Side-chain swaps in a minibinder against a DsbD N-terminal domain protein

The chemical problem at this site was how to fit a helical binder against a surface made largely of loops, where aromatic and aliphatic side chains (Y71, F102, L146) lay among charged ones (D69, E70, R145). The target was a thiol:disulfide interchange protein DsbD N-terminal domain-containing protein from Acidobacteriota, possibly just one domain of it.

Target sequence: MKSFTFWKLRGAVRTVPLLAASLLSFGQNNVLSVTPPEKVTAKAGTTIEVKLSVHVRPGYHINSNQPSDEYLIPLKLSWDPGSLSGAPTSFYPKPSMEKYSFSEKPLSVYTGDFEITTRFGIKDSASSGPATIPGKLRYQACTDRLCLPPKTVEIQLPIEIVK

Starting binder, 86 residues: DEMEYRRLEAFYDFLFREKEEAKVREFPSKEAKREYLYYLNINLKALRASLEELKARGTVDGARVQRLIDKVDEVTRQLQGMVAAL

In silico complex, binder last:
Amino acid sequence: MKSFTFWKLRGAVRTVPLLAASLLSFGQNNVLSVTPPEKVTAKAGTTIEVKLSVHVRPGYHINSNQPSDEYLIPLKLSWDPGSLSGAPTSFYPKPSMEKYSFSEKPLSVYTGDFEITTRFGIKDSASSGPATIPGKLRYQACTDRLCLPPKTVEIQLPIEIVK
Amino acid sequence: DEMEYRRLEAFYDFLFREKEEAKVREFPSKEAKREYLYYLNINLKALRASLEELKARGTVDGARVQRLIDKVDEVTRQLQGMVAAL
Repeated sequence: MKSFTFWKLRGAVRTVPLLAASLLSFGQNNVLSVTPPEKVTAKAGTTIEVKLSVHVRPGYHINSNQPSDEYLIPLKLSWDPGSLSGAPTSFYPKPSMEKYSFSEKPLSVYTGDFEITTRFGIKDSASSGPATIPGKLRYQACTDRLCLPPKTVEIQLPIEIVK
Repeated sequence: DEMEYRRLEAFYDFLFREKEEAKVREFPSKEAKREYLYYLNINLKALRASLEELKARGTVDGARVQRLIDKVDEVTRQLQGMVAAL
């Protein structure tokens, strides 16, 4: 049994019809959401950068890619470009350092909206035409009183190889 | 604050049972098991911090709260041993 503080939804909805309650219930199940990336066009043999937009629900924080407590599970974006690219490199934004009572050190976290940039070195030999690069975003969300189990978001990056 | 003590006690009971289940549960990999044990460990740290805060308020019998803290510390030691055995 988890120890959550319950709060009322204060006047945010003038009426609470069945549909509005259903939307609030679904929205509260997802702490982190990712904007599906737009199709990118890449010339074979060039390097491209792709930005992934991430949103974290208020009241929660996400461990950064380098959390300060050994038991915290880090944010990790990974891509499987197959033969289209060499190993991609992801660049994470500067985290906020926040003190929580359950940690001796300030924690390295993300809140709200942020972007992760990934650099792909598209190979000269990459086949031209449309393709999809699958990705995974592994994350752990916490409140000031507890952490949730880690979750993975599946991502699809549509890409058109030209040249 | 008695209600808060009971909520924290329920959180302890949940974490204890999850630790017991982790002993017998089959995980898809050592990494999956380690992540699960890490998830339990960080929540025991969070529970301990909440119990220390409750004890410091002085509104619930401090010896009673301390006994629950001691239980949390024992489960934490057991989880750390399980991680080390991976």

The binder made most of its contacts through helix 2, with helices 1 and 3 contributing a little. Each design was built from and compared with the reference, the best design up to that point, initially the starting binder. All structures and effects came from computed predictions, and none was measured.

Design 1. With Y38F, predicted affinity fell sharply. In helix 2, Y38 had rested against the target's E70 and Y71. The swap removed only a hydroxyl, yet no reliable complex emerged, a result the old contacts did not explain.

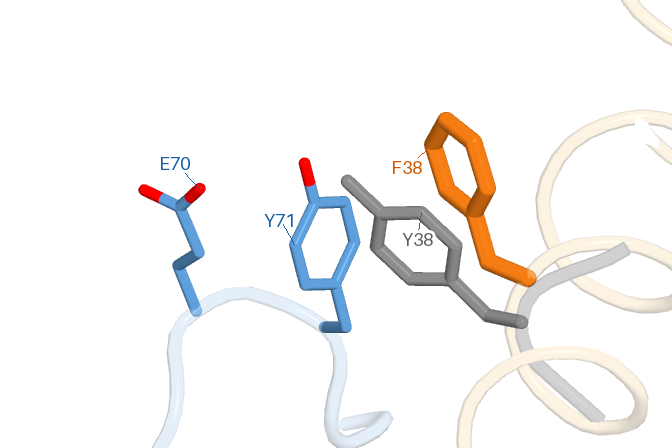
Y38F beside target E70 and Y71, with the old side chain gray, the new one orange and target residues blue. Dashes in these pictures mark polar contacts in a single prediction; only those that persist from model to model count as bonds in the text.

Design 2. Y39H was predicted to be highly unfavorable for binding. The helix 2 tyrosine had covered the target's L148 and P149, and the variant could not be placed with confidence. A polar imidazole may have suited that nonpolar patch poorly.

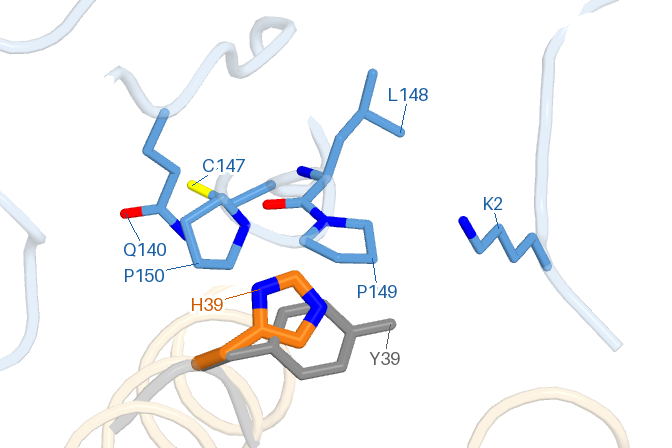
Y39H laid onto the earlier pose, near target L148 and P149.

Design 3. On this prediction, K45N would make binding much weaker. K45, in helix 2, had formed a salt bridge with the target's D69, and the variant had no dependable pose. Short, neutral asparagine presumably lacked both the reach and the charge to replace it.

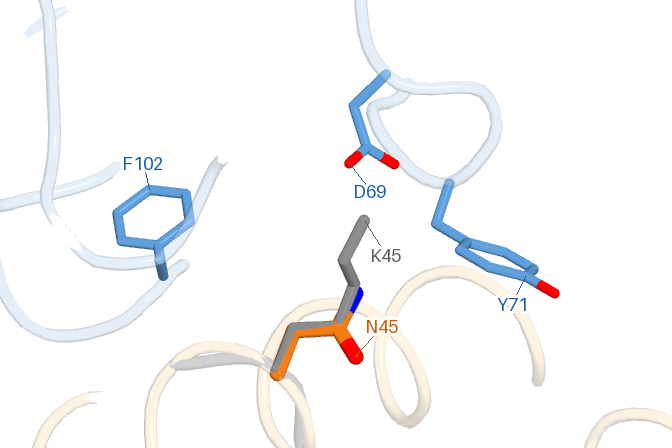
K45N laid onto the earlier pose, near target D69.

Design 4. E26G, Y38F and A46I together had a favorable computed effect, and this design became the reference. The pose shifted. Loop position 26 made no lasting contact before or after, and F38 kept the tyrosine's partners. In helix 2, A46 had touched only the target's F102, whereas I46 also reached R145, L146 and C147. That extra packing plausibly helped, and may have offset the swap that fared badly in design 1, but neither E26G nor A46I was tested alone.

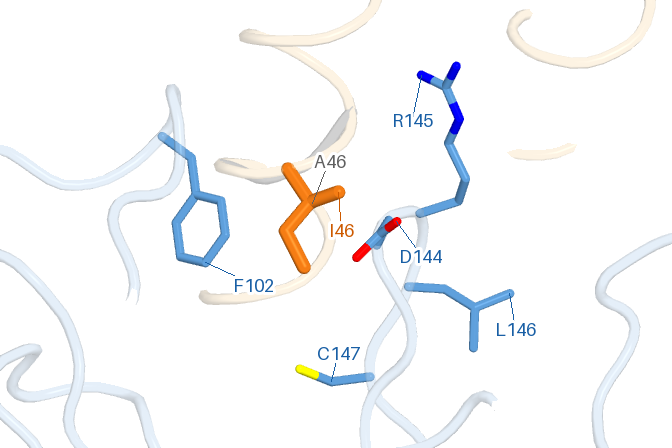
A46I among target F102, R145, L146 and C147, with the old binder laid onto the new pose.

Design 5. The model suggested that E4D left affinity about where it was. In helix 1, E4 had only grazed the target's R145, and the shorter aspartate made no persistent contact. So marginal an interaction apparently mattered little.

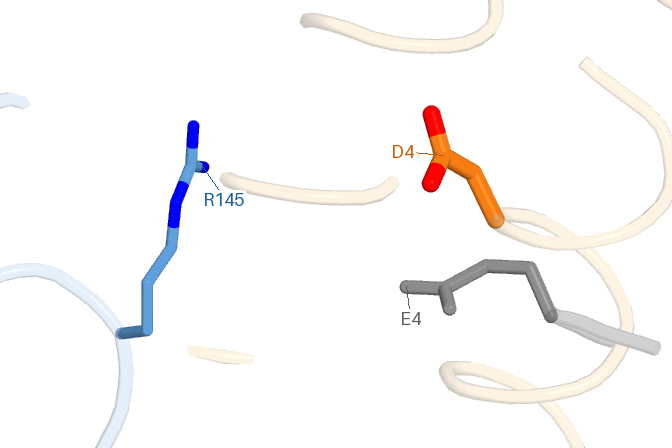
E4D near target R145.

Design 6. The binder bearing E35S, I42M and S50T, all in helix 2, underperformed the reference in the prediction, and its pose moved. S35 traded a salt bridge with the target's R138 for a hydrogen bond and lost the packing against I73 and P150. M42 kept target L72 and F102 but exchanged C147 for Y71. T50 hydrogen-bonded to target R145, which serine had merely brushed. The losses seemed to outweigh the gains.

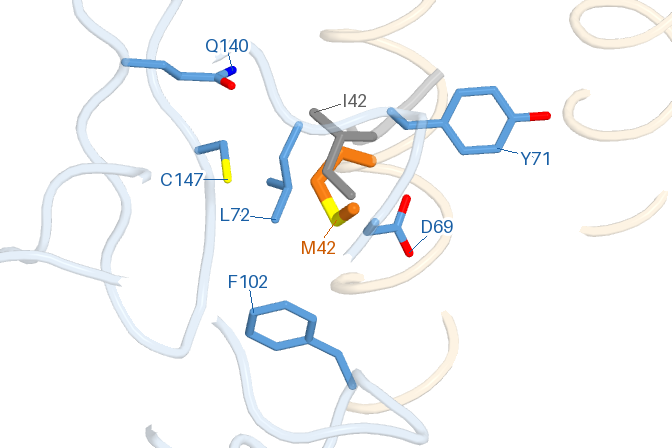
I42M among target Y71, L72, F102 and C147.

Design 7. With F38W, N43H and E53D, predicted affinity dropped steeply, and no trustworthy complex formed. In the reference, these helix 2 residues had respectively packed against target E70 and Y71, hydrogen-bonded to the C147 backbone, and formed a salt bridge with R145. Backbone hydrogen bonds demand precise geometry, making N43H a suspect, though an unproven one.

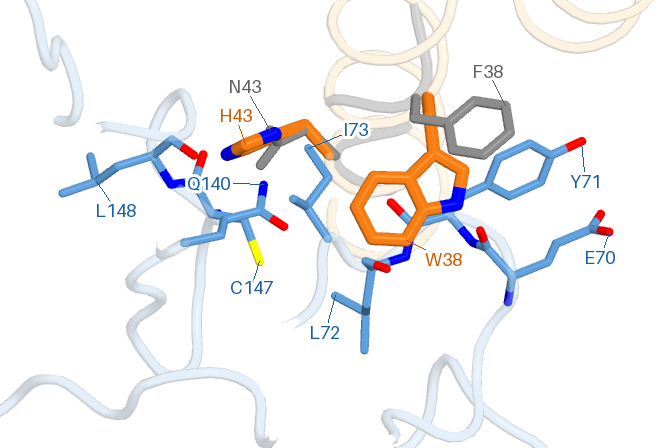
F38W and N43H laid onto the earlier pose, near target E70, Y71 and C147.

Design 8. N41I was predicted to be favorable for binding and was carried forward in the new reference. Both side chains at this helix 2 position lay against the target's Y71, but a hydrocarbon probably suited the aromatic ring better than an amide did. The gain came even though binder E35 lost touch with target P150.

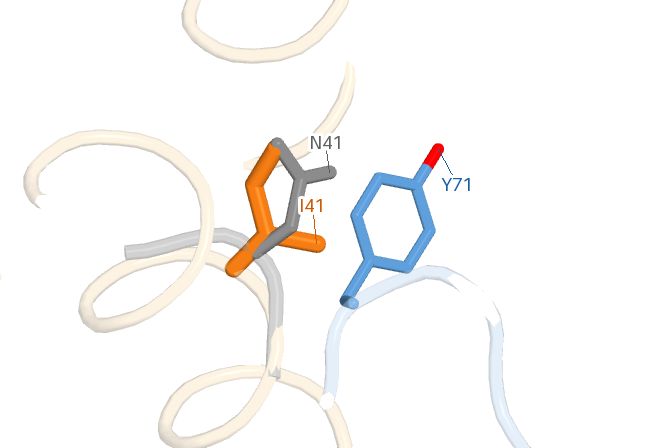
N41I beside target Y71.

Design 9. F14Y, Y39Q and I41F would, on this prediction, weaken binding greatly. In helix 1, F14 had packed against target L24, which Y14 hardly reached. Q39 kept target P149 but exchanged L148 for P150. F41 still met target Y71, while binder I42 lost its packing and Q80 its hydrogen bond to that residue. The bulkier ring may have disturbed these neighbors.

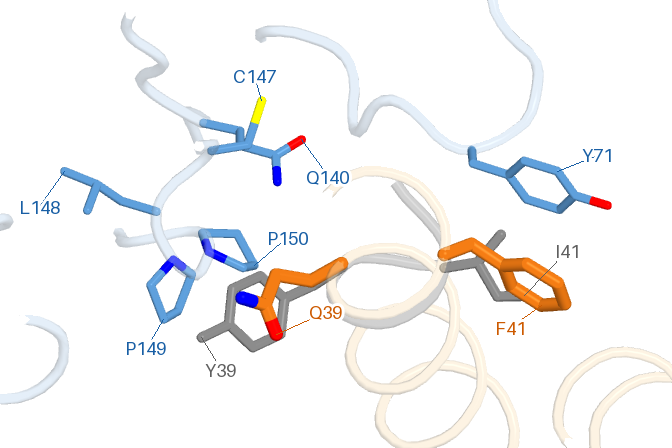
Y39Q and I41F near target Y71, L148, P149 and P150.

Design 10. Y39T had essentially no computed effect on binding. Threonine gave up the packing against target L148 and P149 but hydrogen-bonded to Q140, while binder E35 picked up target P150 and binder I42 picked up D69. These gains apparently compensated, so a ring was not required here.

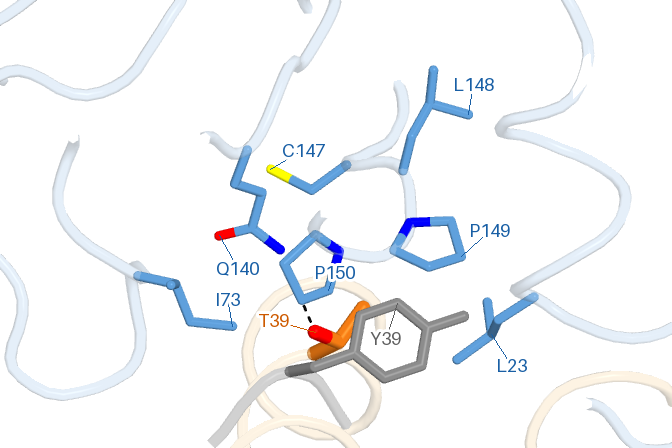
Y39T near target Q140, L148 and P149.

Design 11. The model suggested that E35R, F38L and I42F left affinity far lower than before, with no credible pose. Arginine put a positive charge where glutamate had paired with the target's R138. Leucine removed the ring beside target E70 and Y71, and phenylalanine added bulk where I42 had nestled among Y71, L72, F102 and C147. Any of these could have been responsible.

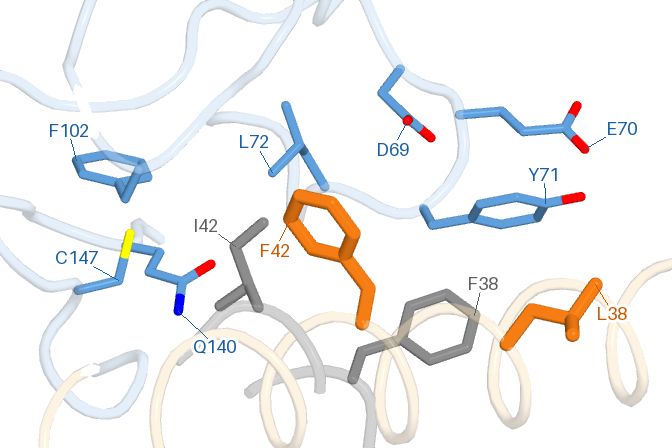
I42F and F38L near target E70, Y71, L72, F102 and C147.

Design 12. The binder bearing F38W was predicted to perform like the reference. Tryptophan lost the target's E70 but stayed against Y71. This tolerance pointed toward the other swaps in design 7, although that design had a different parent.

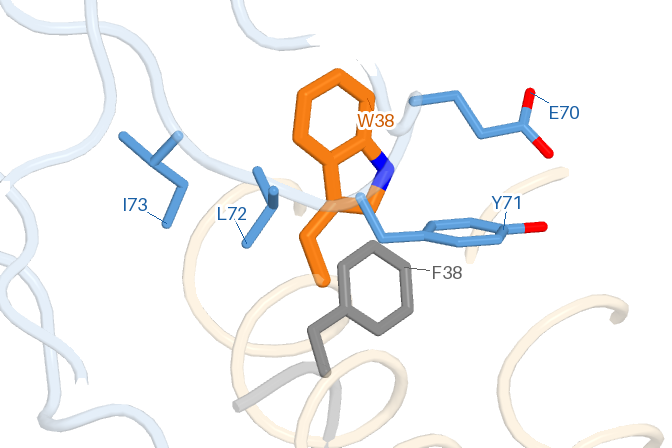
F38W beside target E70 and Y71.

Design 13. With R7K, F38V and Y39D, predicted affinity went far down, and the binder's placement became uncertain. R7, in helix 1, had only skimmed target L19. The likelier causes were the loss of the ring against target Y71 and the carboxylate introduced beside nonpolar L148 and P149.

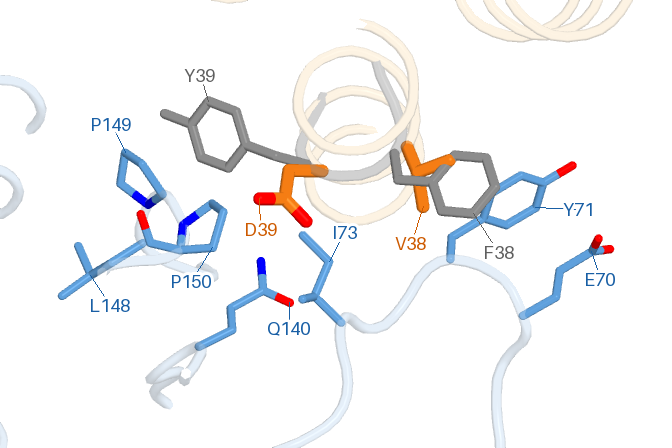
Y39D and F38V laid onto the earlier pose, near target Y71, L148 and P149.

Design 14. F14W, I41N and I46K were together predicted to be very unfavorable, and the pose shifted. W14 lost target L24, while N41 remained on Y71 but undid the swap of design 8. K46 kept the isoleucine's partners, adding target C147 and a hydrogen bond to the T143 backbone, but brought a positive charge near R145. Binder E35 regained target P150, whereas binder I42 and Q80 lost Y71 and A49 lost S101. The new contacts evidently did not cover the costs.

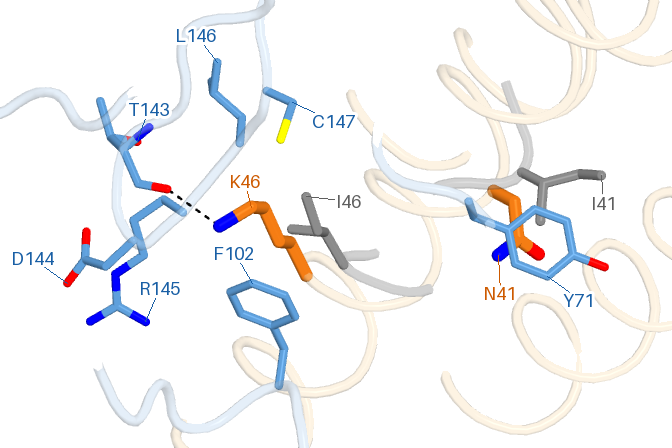
I46K and I41N near target Y71, F102, T143 and R145.

Design 15. On this prediction, T76K would make binding no different. Neither residue at this helix 3 position held a contact with the target, which probably explained the indifference.

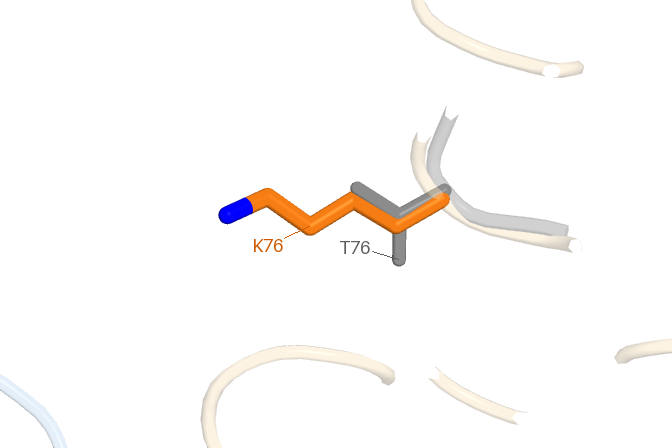
T76K, with no target residue close enough to be drawn.

Design 16. I41L, I46M and S50A had little net computed effect. L41 stayed on target Y71, M46 added D144 to the isoleucine's partners, and A50 lost a faint contact with R145. Elsewhere, binder I42 gained target D69, A49 lost S101, and R7 approached the like-charged R145. Keeping positions 41 and 46 nonpolar seemed to preserve the fit.

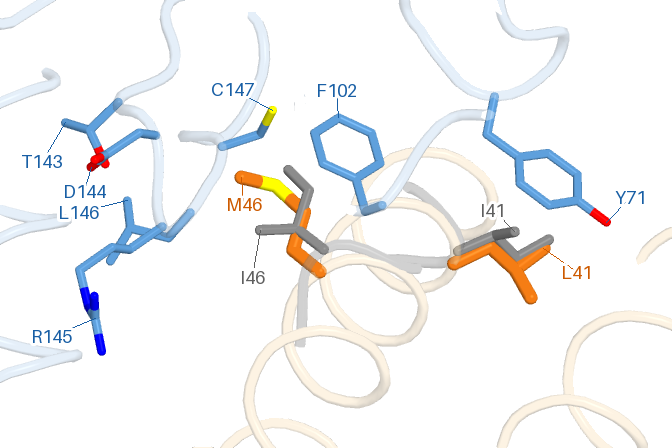
I41L and I46M near target Y71, F102, D144, R145 and L146.

Design 17. The model suggested that E53P left affinity roughly unchanged. In this reference, E53 had hydrogen-bonded to the target's S101, whereas proline made no lasting contact. That bond appeared dispensable, and even a residue that usually disrupts helices was tolerated.

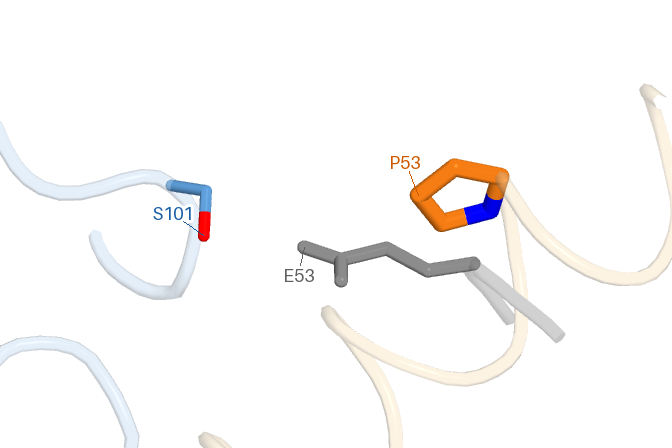
E53P near target S101.

The best overall was design 8, carrying E26G, Y38F, N41I and A46I. Its interface was modelled with confidence, and its predicted binding was far better than that of the starting binder.

Final sequence: DEMEYRRLEAFYDFLFREKEEAKVRGFPSKEAKREYLFYLIINLKILRASLEELKARGTVDGARVQRLIDKVDEVTRQLQGMVAAL

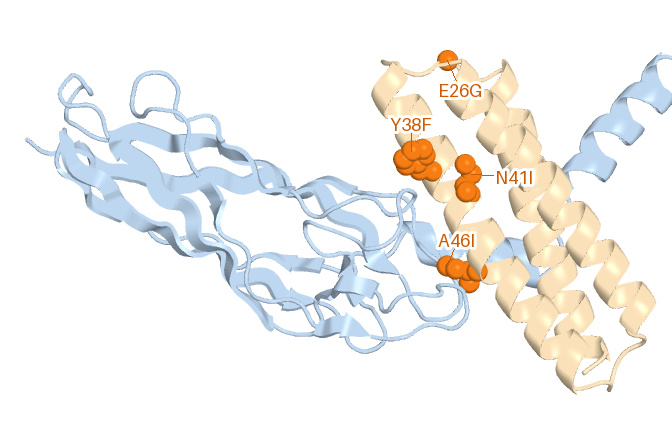
The final complex, with the target pale blue, the binder pale orange and side chains that differ from the start as orange spheres.

The predictions favored a nonpolar core on binder helix 2: an aliphatic residue at 41 and an aromatic one at 38 against target Y71, isoleucine at 42 between Y71 and F102, and isoleucine or perhaps methionine at 46 against F102 and L146. The preference at 38 depended on context, since phenylalanine fared badly in the starting binder. Position 39 accepted tyrosine against target L148 and P149, or threonine bonded to Q140.

Around that core, the predictions favored keeping binder K45 paired with target D69 and, on evidence from combined swaps only, E35 with R138, N43 with the C147 backbone, and F14 against L24. Binder Q80 also bonded to target Y71 but was never varied, while positions 4, 53 and 76 tolerated the swaps tried. The clearest things to avoid were histidine at 39 and asparagine at 45, both tested in the starting binder, and a return to asparagine at 41. Arginine at 35, a non-aromatic residue at 38, aspartate at 39, phenylalanine at 41 or 42, and lysine at 46 appeared only in combinations with much weaker predicted binding, and so remained suspect.